Biochemist: The target is a bacterial antibiotic biosynthesis monooxygenase: MVVVVFRSRLKEGGEAELGKVGMRMYELASAMPGFLSYKDFVAEDGENVSIIEFDSIETVDAWREHPEHREAQRRARTEFFTEYQIQVCTPVRERAFKG

The starting nanobody is: QVQLVETGGGLVQPGGSLRLSCTASGYSIGLYYMNWVRQAPGKGLEWLSGISGRRGNTYYVDSVKGRFTISRDNAKNTLYLQMNSLQPDDTAVYFCARFSLLAILFGGIAYWGQGTQVTVSS

Co-folded model of the target and the binder:
């Protein structure tokens, strides 16, 4: 299992186009196996943190290399985000509780 | 657990109006970018409108600009779409959705409602 931690801040004024492109990316991702879970959080100051789980590094790499997703990534760096950081991680220890 | 439930769809004559509601549970809609999306018979998904989280800025696709108004009531955790001057081409299932800001990069998982049918016909 691979955990991706993505921190980002959105550029002002791109939100309508982000909605359109995001819809397309959702449609594509729905057709790809190995995506396990996703959740995002927004801090008080506007920073977004997303936690994504994949079944393998191969799944992460396959999604990264999808032609339409590669173009969306290129646009993200110039049109949608003022900053971001990506960490691709393997869990060292895990413990869970569900009440 | 995140849930979105749409209401307010129905049959309306051309030129008529409807107001769709989307009640969220499991999170505060005022913190996230929220969207209205529709799917006409035999067509793909079409993004219509969005409202930004804390600032509440609103955005529209050109085909509905001036006719549709997105809004929210954070105290009721409810998103709205006021639809005026409806035309037969507006016939579709309408969904509210919370998209990941990362859908661009990772394909993300969206949270969707069940959808509500809007039919515009004579």
């Amino acid at each position: 299992m691979v955990v991706v931690v993505f921190r980002s801040r959105l550029k002002e004024g791109g939100e309508a186009e982000l909605g359109k492109v995001g819809m397309r990316m959702y449609e594509l991702a729905s057709a790809m196996p190995g995506f396990l879970s996703y959740k995002d959080f927004v801090a008080e100051d506007g920073e977004n943190v997303s936690i994504i789980e994949f079944d393998s590094i191969e799944t992460v790499d396959a999604w990264r290399e999808h032609p339409e997703h590669r173009e969306a990534q290129r646009r993200a760096r110039t049109e949608f985000f003022t900053e971001y950081q990506i960490q691709v991680c393997t869990p060292v220890r895990e413990r869970a509780f569900k009440g | 657990q995140v849930q979105l439930v749409e209401t307010g769809g129905g049959l309306v004559q051309p030129g008529g109006s409807l107001r769709l509601s989307c009640t969220a549970s499991g999170y505060s809609i005022g913190l996230y970018y929220m969207n209205w999306v529709r799917q006409a018979p035999g067509k793909g998904l079409e993004w219509l409108s969005g409202i930004s989280g804390r600032r509440g800025n609103t955005y529209y696709v050109d085909s509905v600009k001036g006719r549709f108004t997105i809004s929210r009531d954070n105290a009721k955790n409810t998103l709205y779409l006021q639809m005026n001057s409806l035309q037969p081409d507006d016939t579709a299932v309408y969904f509210c959705a919370r998209f990941s800001l990362l859908a661009i990069l990772f394909g993300g998982i969206a949270y969707w409602g069940q959808g509500t049918q809007v039919t515009v016909s004579s």

Structural biologist: Every structure and binding outcome here is computed rather than measured.

Biochemist: Does Y32V+L101N, numbering sequentially along the chain, cost us anything in binding?

Structural biologist: No, it gains predicted binding and becomes the running best. In CDR3, Leu101 lay against target Leu18, whereas Asn101 hydrogen-bonds to target Ser8 and sits among Leu10, Asn48 and Phe81. In CDR1, Val32 grazes target Val42, where tyrosine made no steady contact. The hydrogen bond is a plausible cause, but this pair cannot separate the edits.

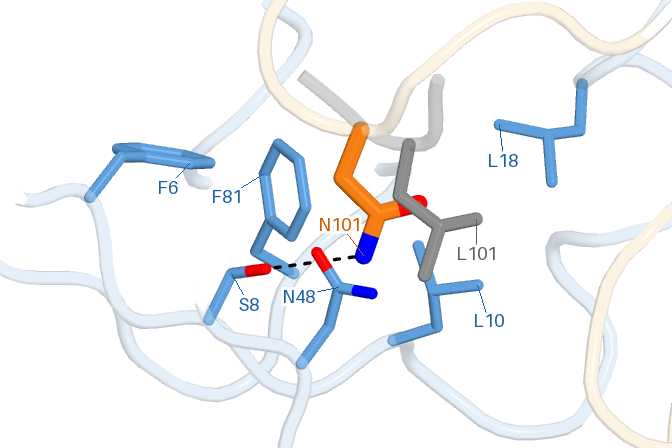
L101N near target Ser8, Leu18 and Asn48, with the old side chain gray, the new one orange and target residues blue. Here and below, any dashes link polar atoms that lie close in one sampled model; a bond that most other predictions lack is treated as absent in the text.

Biochemist: Suppose someone swaps in R54F+A103Y. Is that an upgrade?

Structural biologist: No, a large predicted downgrade, with no reliable placement on the target. Phenylalanine cannot reproduce the hydrogen bonds from CDR2 Arg54 to the backbone of target Ala43 and Glu44. Tyrosine may also crowd the spot where binder Ala103 brushes target Met25. Either edit could be responsible.

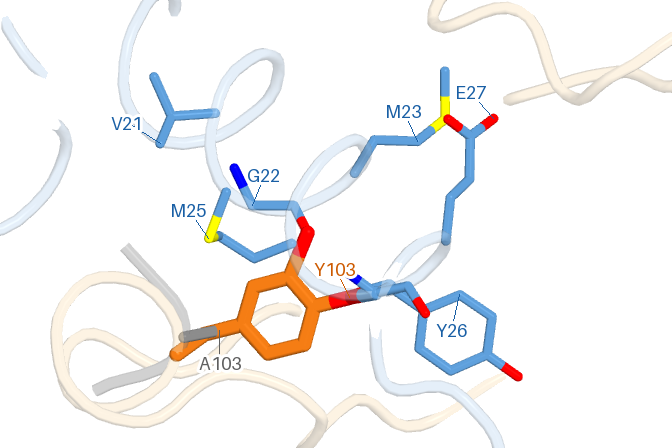
A103Y beside target Gly22, Met25 and Tyr26.

Biochemist: How does Y59R+I109L fare against the running best?

Structural biologist: It is predicted to fare worse. Binder Tyr59 hydrogen-bonds to target Glu15 and touches Ala16, while binder Ile109 rests against target Phe35, Tyr38 and Ile52. The new design's position is too uncertain to tell which contacts suffer.

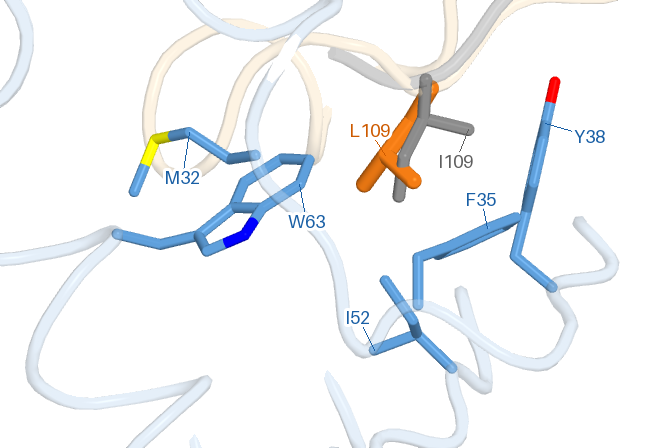
I109L with target Phe35, Tyr38 and Ile52.

Biochemist: Does R54G cost us any binding?

Structural biologist: No cost; predicted binding holds, though the edit is not kept. Glycine gives up the hydrogen bonds to target Ala43 and Glu44, so they appear dispensable. That turns suspicion toward A103Y in the earlier pair.

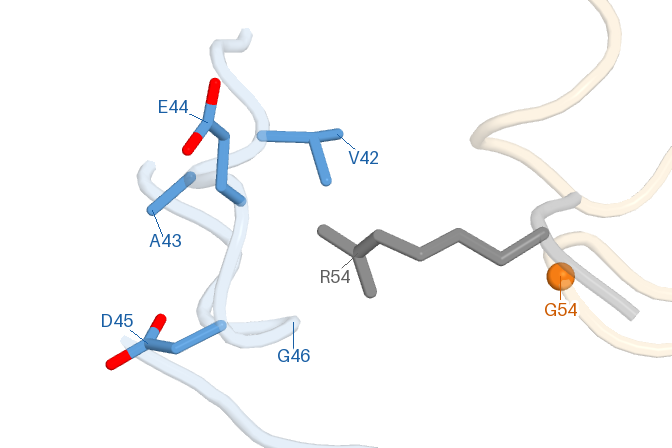
R54G next to target Ala43 and Glu44.

Biochemist: Would swapping in A103F be an upgrade?

Structural biologist: No, a predicted downgrade. Binder Ala103 only skims target Met25, and the phenylalanine design finds no convincing pose. My inference is that a rigid aromatic ring fits poorly against this target helix.

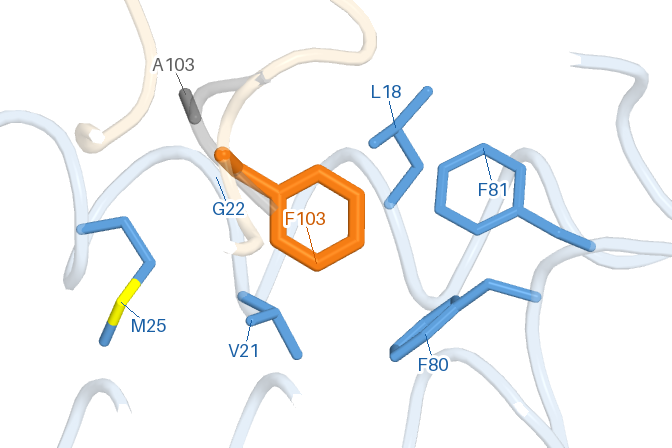
A103F among target Leu18, Gly22 and Met25.

Biochemist: Briefly, how does N101L compare with the running best?

Structural biologist: It fares far worse in the prediction, and cannot be placed with confidence. Restoring leucine removes the amide that bonds to target Ser8. Binder Val32 is still present, so this design isolates Asn101 as important to the earlier gain.

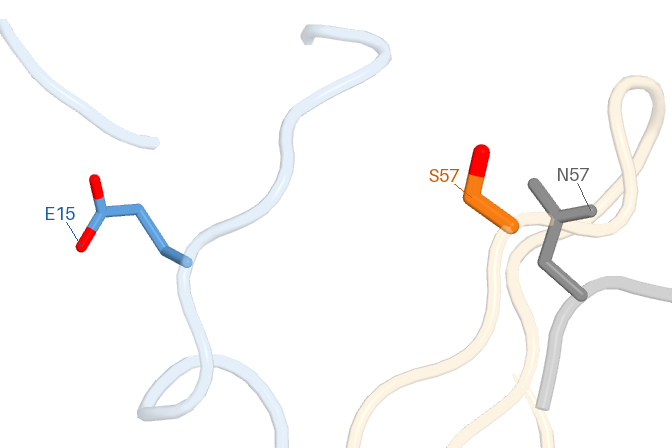
N57S beside target Glu15.

Biochemist: That reversion aside, does N57S cost us anything?

Structural biologist: No, predicted binding stays about level, and Asn57 is retained. This CDR2 residue only brushes target Glu15, and serine makes no lasting contact, so there seems little to lose at this edge of the interface, unlike at binder position 101.

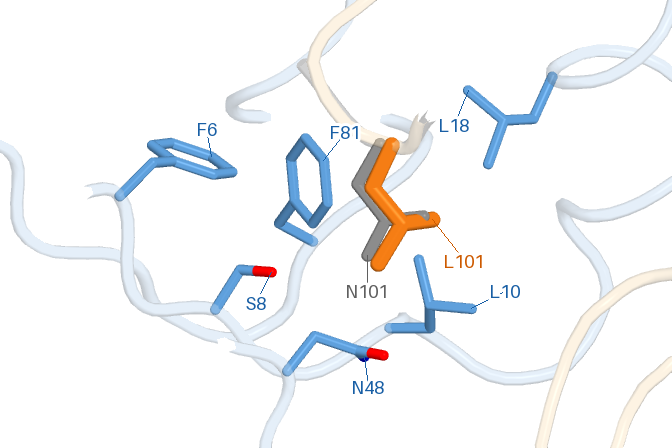
N101L with target Ser8, Leu10, Asn48 and Phe81.

Biochemist: Suppose F99H+I104L goes in. Is that an upgrade?

Structural biologist: No, a steep predicted downgrade. Binder Phe99 covers target Gly22 and Met23, and binder Ile104 meets target Leu18, Phe80 and Phe81. Histidine adds polarity at a greasy surface and leucine shifts the side chain's branch point, but without a dependable model neither can be singled out.

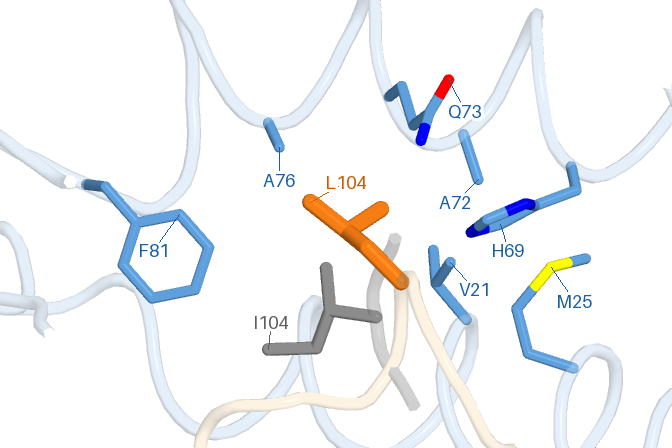
I104L near target Val21, Met25 and Phe81.

Biochemist: How does L105S+G107R fare?

Structural biologist: Far worse for predicted binding, with no settled pose. Binder Leu105 contacts target Phe6, Gln73, Ala76 and Tyr84, a spread that serine is probably too small to cover. Binder Gly107 lies close to target Met25, Tyr26, Ala29 and Trp63, where arginine may lack room. Either or both could matter.

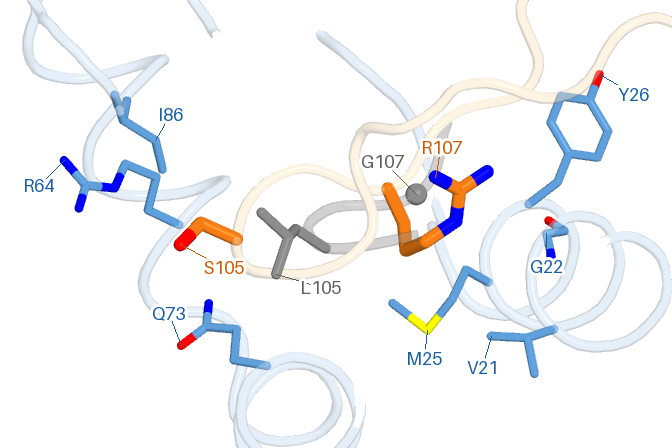
L105S+G107R laid onto the earlier design's pose, with target Met25, Tyr26 and Gln73.

Biochemist: Does L102A cost us binding?

Structural biologist: No, predicted binding improves, making this the running best. Binder Leu102 touched target Phe6 and Ile52, and alanine keeps only Phe6. However, binder Phe106 now reaches both, while leaving target Trp63. Target Asp40 gains a hydrogen bond from binder Ser100 and loses packing with binder Arg98. The smaller side chain seems to let CDR3 seat better.

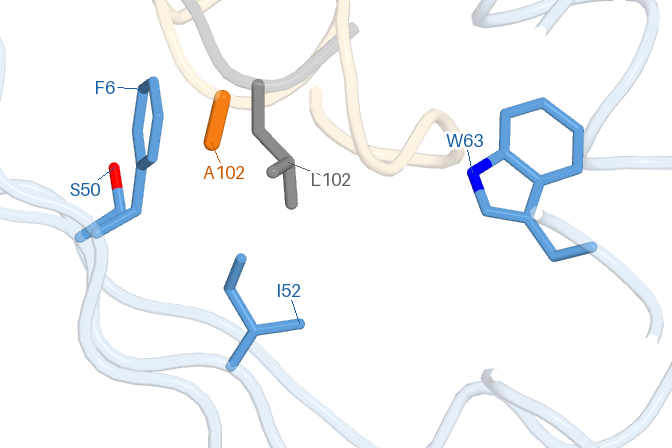
L102A with target Phe6, Ile52 and Trp63.

Biochemist: Would F106L be an upgrade on that?

Structural biologist: No, a predicted downgrade. The binder's ring spans Val4, Phe6, Ile52, Phe54 and Ile86 on the target's strands. Leucine retains only Phe6 and Ile52, so it probably underfills this hydrophobic pocket.

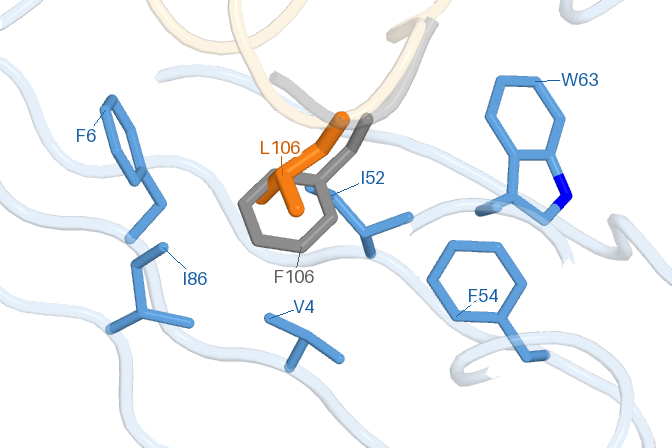
F106L among target Val4, Phe6, Ile52, Phe54 and Ile86.

Biochemist: How does S52T+N101L compare with the running best?

Structural biologist: It is predicted to fare far worse. Binder Thr52 presses on target Glu15, which serine only grazed. Binder Leu101 keeps the asparagine's packing partners and adds target Leu18, but loses the hydrogen bond to Ser8. Given the earlier reversion, that loss is the likelier cause.

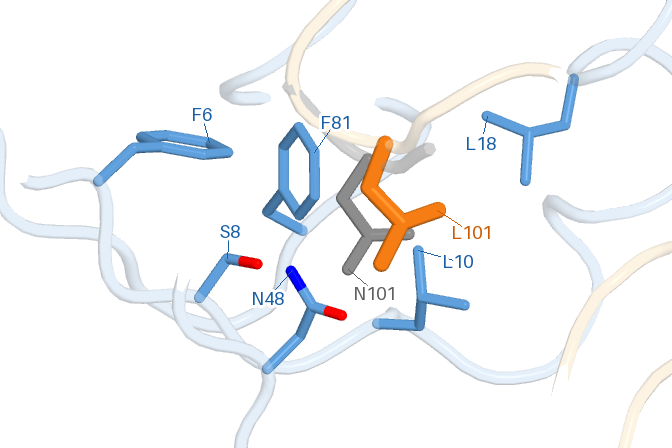
N101L near target Ser8, Leu10 and Leu18.

Biochemist: Does A103L cost us anything?

Structural biologist: No, it gains predicted binding and is carried forward. Alanine scarcely reached target Gly22 and Met25, whereas leucine nestles against Leu18, Gly22 and Tyr26. Backbone hydrogen bonds also appear from binder Leu45 to target Glu27 and from binder Asn101 to target Asn48, though some packing elsewhere is lost. Leucine may fill space along the helix that the bulkier aromatic rings cannot adapt to.

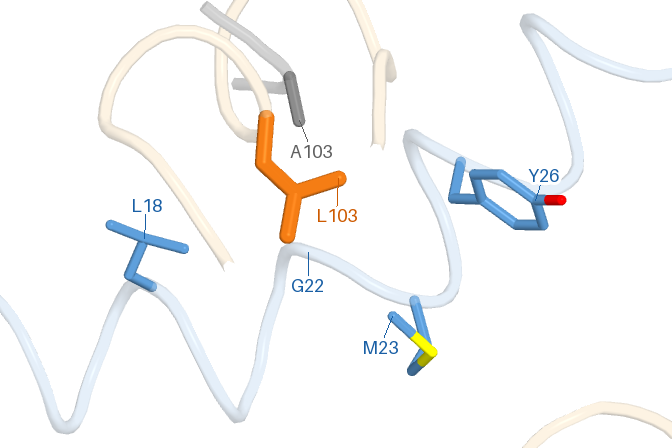
A103L beside target Leu18, Gly22 and Tyr26.

Biochemist: Suppose someone adds F106L+I109R. Is that an upgrade?

Structural biologist: No, the prediction is a downgrade. Binder Leu106 loses target Val4 and Phe54, despite a new backbone hydrogen bond to His69. Binder residue 109 moves from target Tyr26 to Tyr38, and binder Ser100 loses its hydrogen bond to target Asp40. Both edits may contribute.

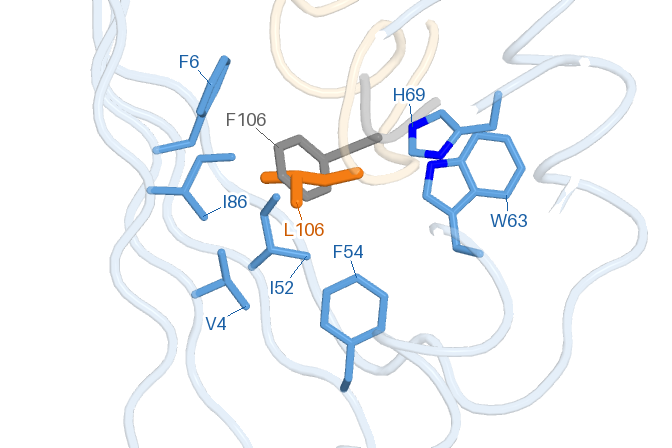
F106L with target Val4, Phe54 and His69.

Biochemist: How does I109R fare alone?

Structural biologist: Worse, by the prediction. Arginine trades target Tyr26 for Phe35 and Tyr38, while target Asp40 loses both its salt bridge with binder Arg98 and its hydrogen bond with binder Ser100. A long, charged side chain on this aromatic patch may disturb the base of CDR3.

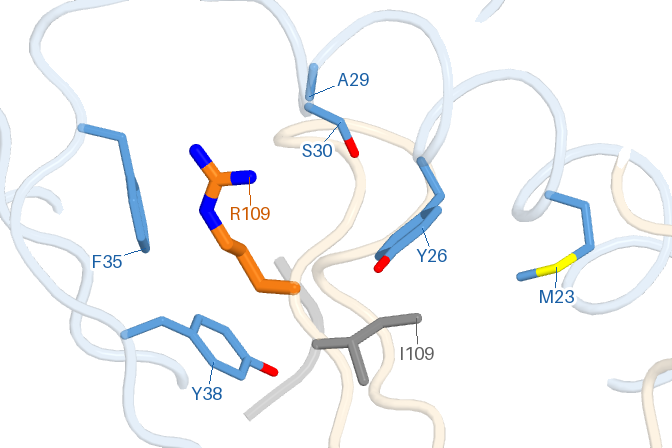
I109R near target Tyr26, Phe35 and Tyr38.

Biochemist: Does L105E cost us any binding?

Structural biologist: Yes, predicted binding drops. Glutamate forms salt bridges with target Arg64 and Arg77, but gives up leucine's contacts with Ala72, Ala76 and Phe81. Binder Arg98 also loses its salt bridge to target Asp40. The new charge pairs probably fail to repay the lost packing and the cost of stripping water from a carboxylate.

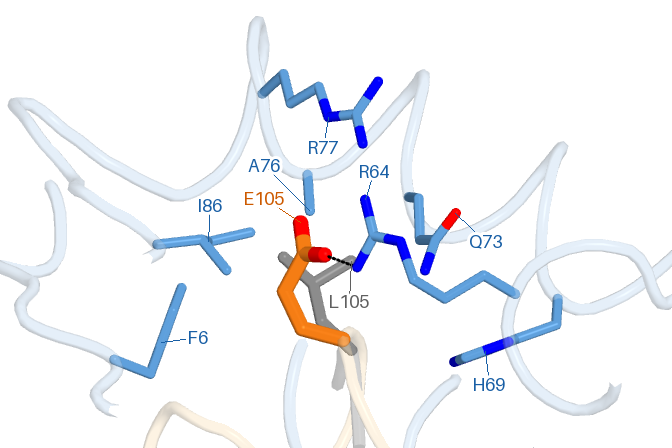
L105E with target Arg64, Ala76 and Arg77.

Biochemist: Would L105E+F106L be an upgrade?

Structural biologist: No, a large predicted downgrade. Binder Glu105 hydrogen-bonds to target Gln73 but loses Ala72, Ala76 and Phe81, while binder Leu106 loses target Phe6 and Ile86. Weakening neighboring hydrophobic anchors appears to compound the harm each edit does alone.

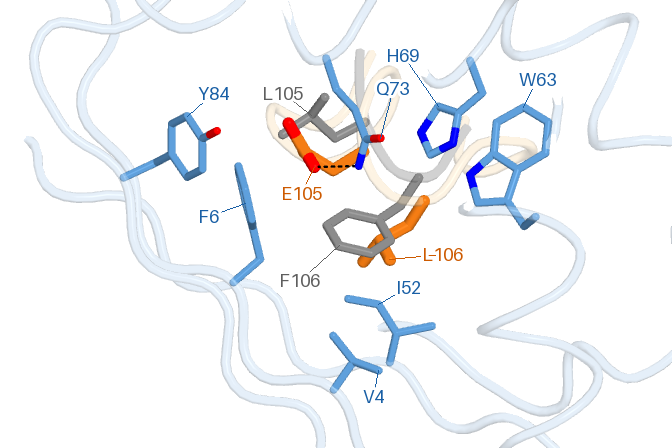
L105E+F106L among target Val4, Phe6, Ile52 and Gln73.

Biochemist: And how does L105E+I109R fare against the running best?

Structural biologist: Far worse in predicted binding. Binder Glu105 again pairs with target Arg64 and Arg77, and binder Arg109 again leaves target Tyr26 for Phe35 and Tyr38. Binder Asn101 also loses its backbone hydrogen bond to target Asn48. Neither charge seems to make up for the hydrophobic side chain it replaces.

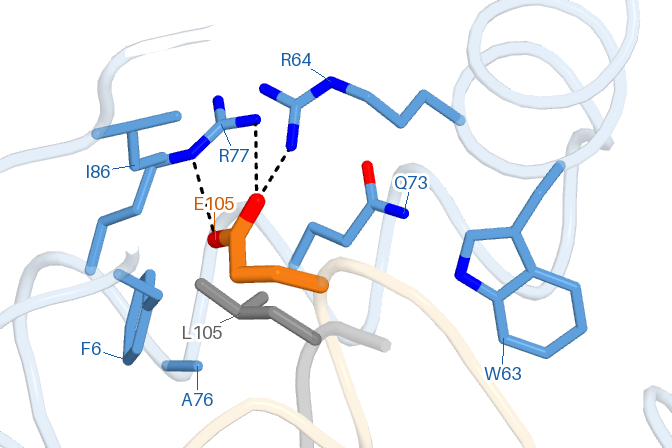
L105E beside target Arg64, Gln73 and Arg77.

Biochemist: Does N101L cost anything with binder Ala102 and Leu103 in place?

Structural biologist: Yes, predicted binding weakens. Leucine still touches target Leu10, Asn48 and Phe81, but the hydrogen bonds to Ser8 and Asn48 disappear. With similar packing on either side of the edit, the polar contacts are the likely difference.

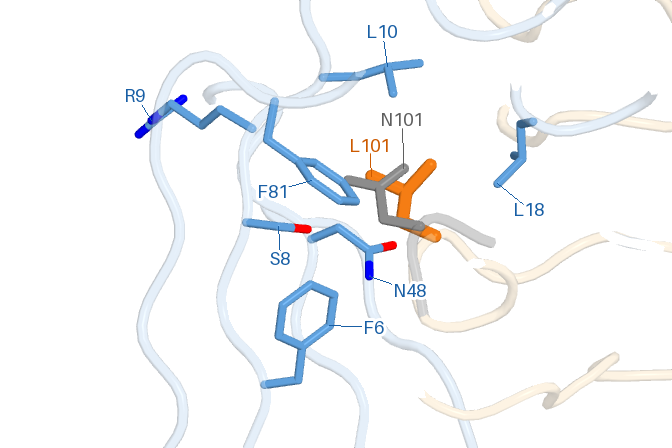
N101L among target Ser8, Leu10, Asn48 and Phe81.

Biochemist: Which design is best overall?

Structural biologist: The one carrying Y32V+L101N+L102A+A103L. It is predicted to bind far better than the start, with moderate confidence in its interface. Its sequence is: QVQLVETGGGLVQPGGSLRLSCTASGYSIGLVYMNWVRQAPGKGLEWLSGISGRRGNTYYVDSVKGRFTISRDNAKNTLYLQMNSLQPDDTAVYFCARFSNALILFGGIAYWGQGTQVTVSS

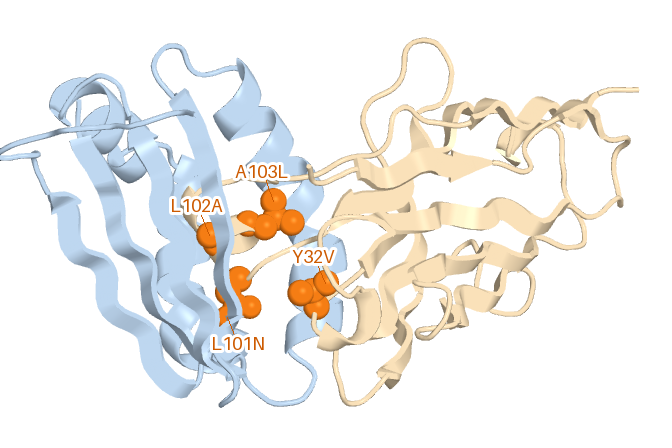
The whole final complex, with the target pale blue, the binder pale orange and the side chains that differ from the start as orange spheres.

Biochemist: So what does this target want from a binder?

Structural biologist: The predictions favor a largely hydrophobic CDR3 with a few well-placed polar groups. On the binder, that means an aromatic Phe106 against the target's strands, leucines at 103 and 105 against its helices, a small Ala102, and Ile109 on target Tyr26. Binder Asn101 supplies the hydrogen bond to target Ser8, while binder Arg98 and Ser100 hold target Asp40. Binder Phe99 and Ile104 add packing, though their separate importance is unresolved, and framework Val37, Leu45 and Trp112 cover target Met23. Binder positions 54 and 57 seem to matter little.

The predictions disfavor leucine at binder positions 101 and 106, aromatic rings at 103, glutamate at 105 and arginine at 109, even where those edits bring new contacts or salt bridges.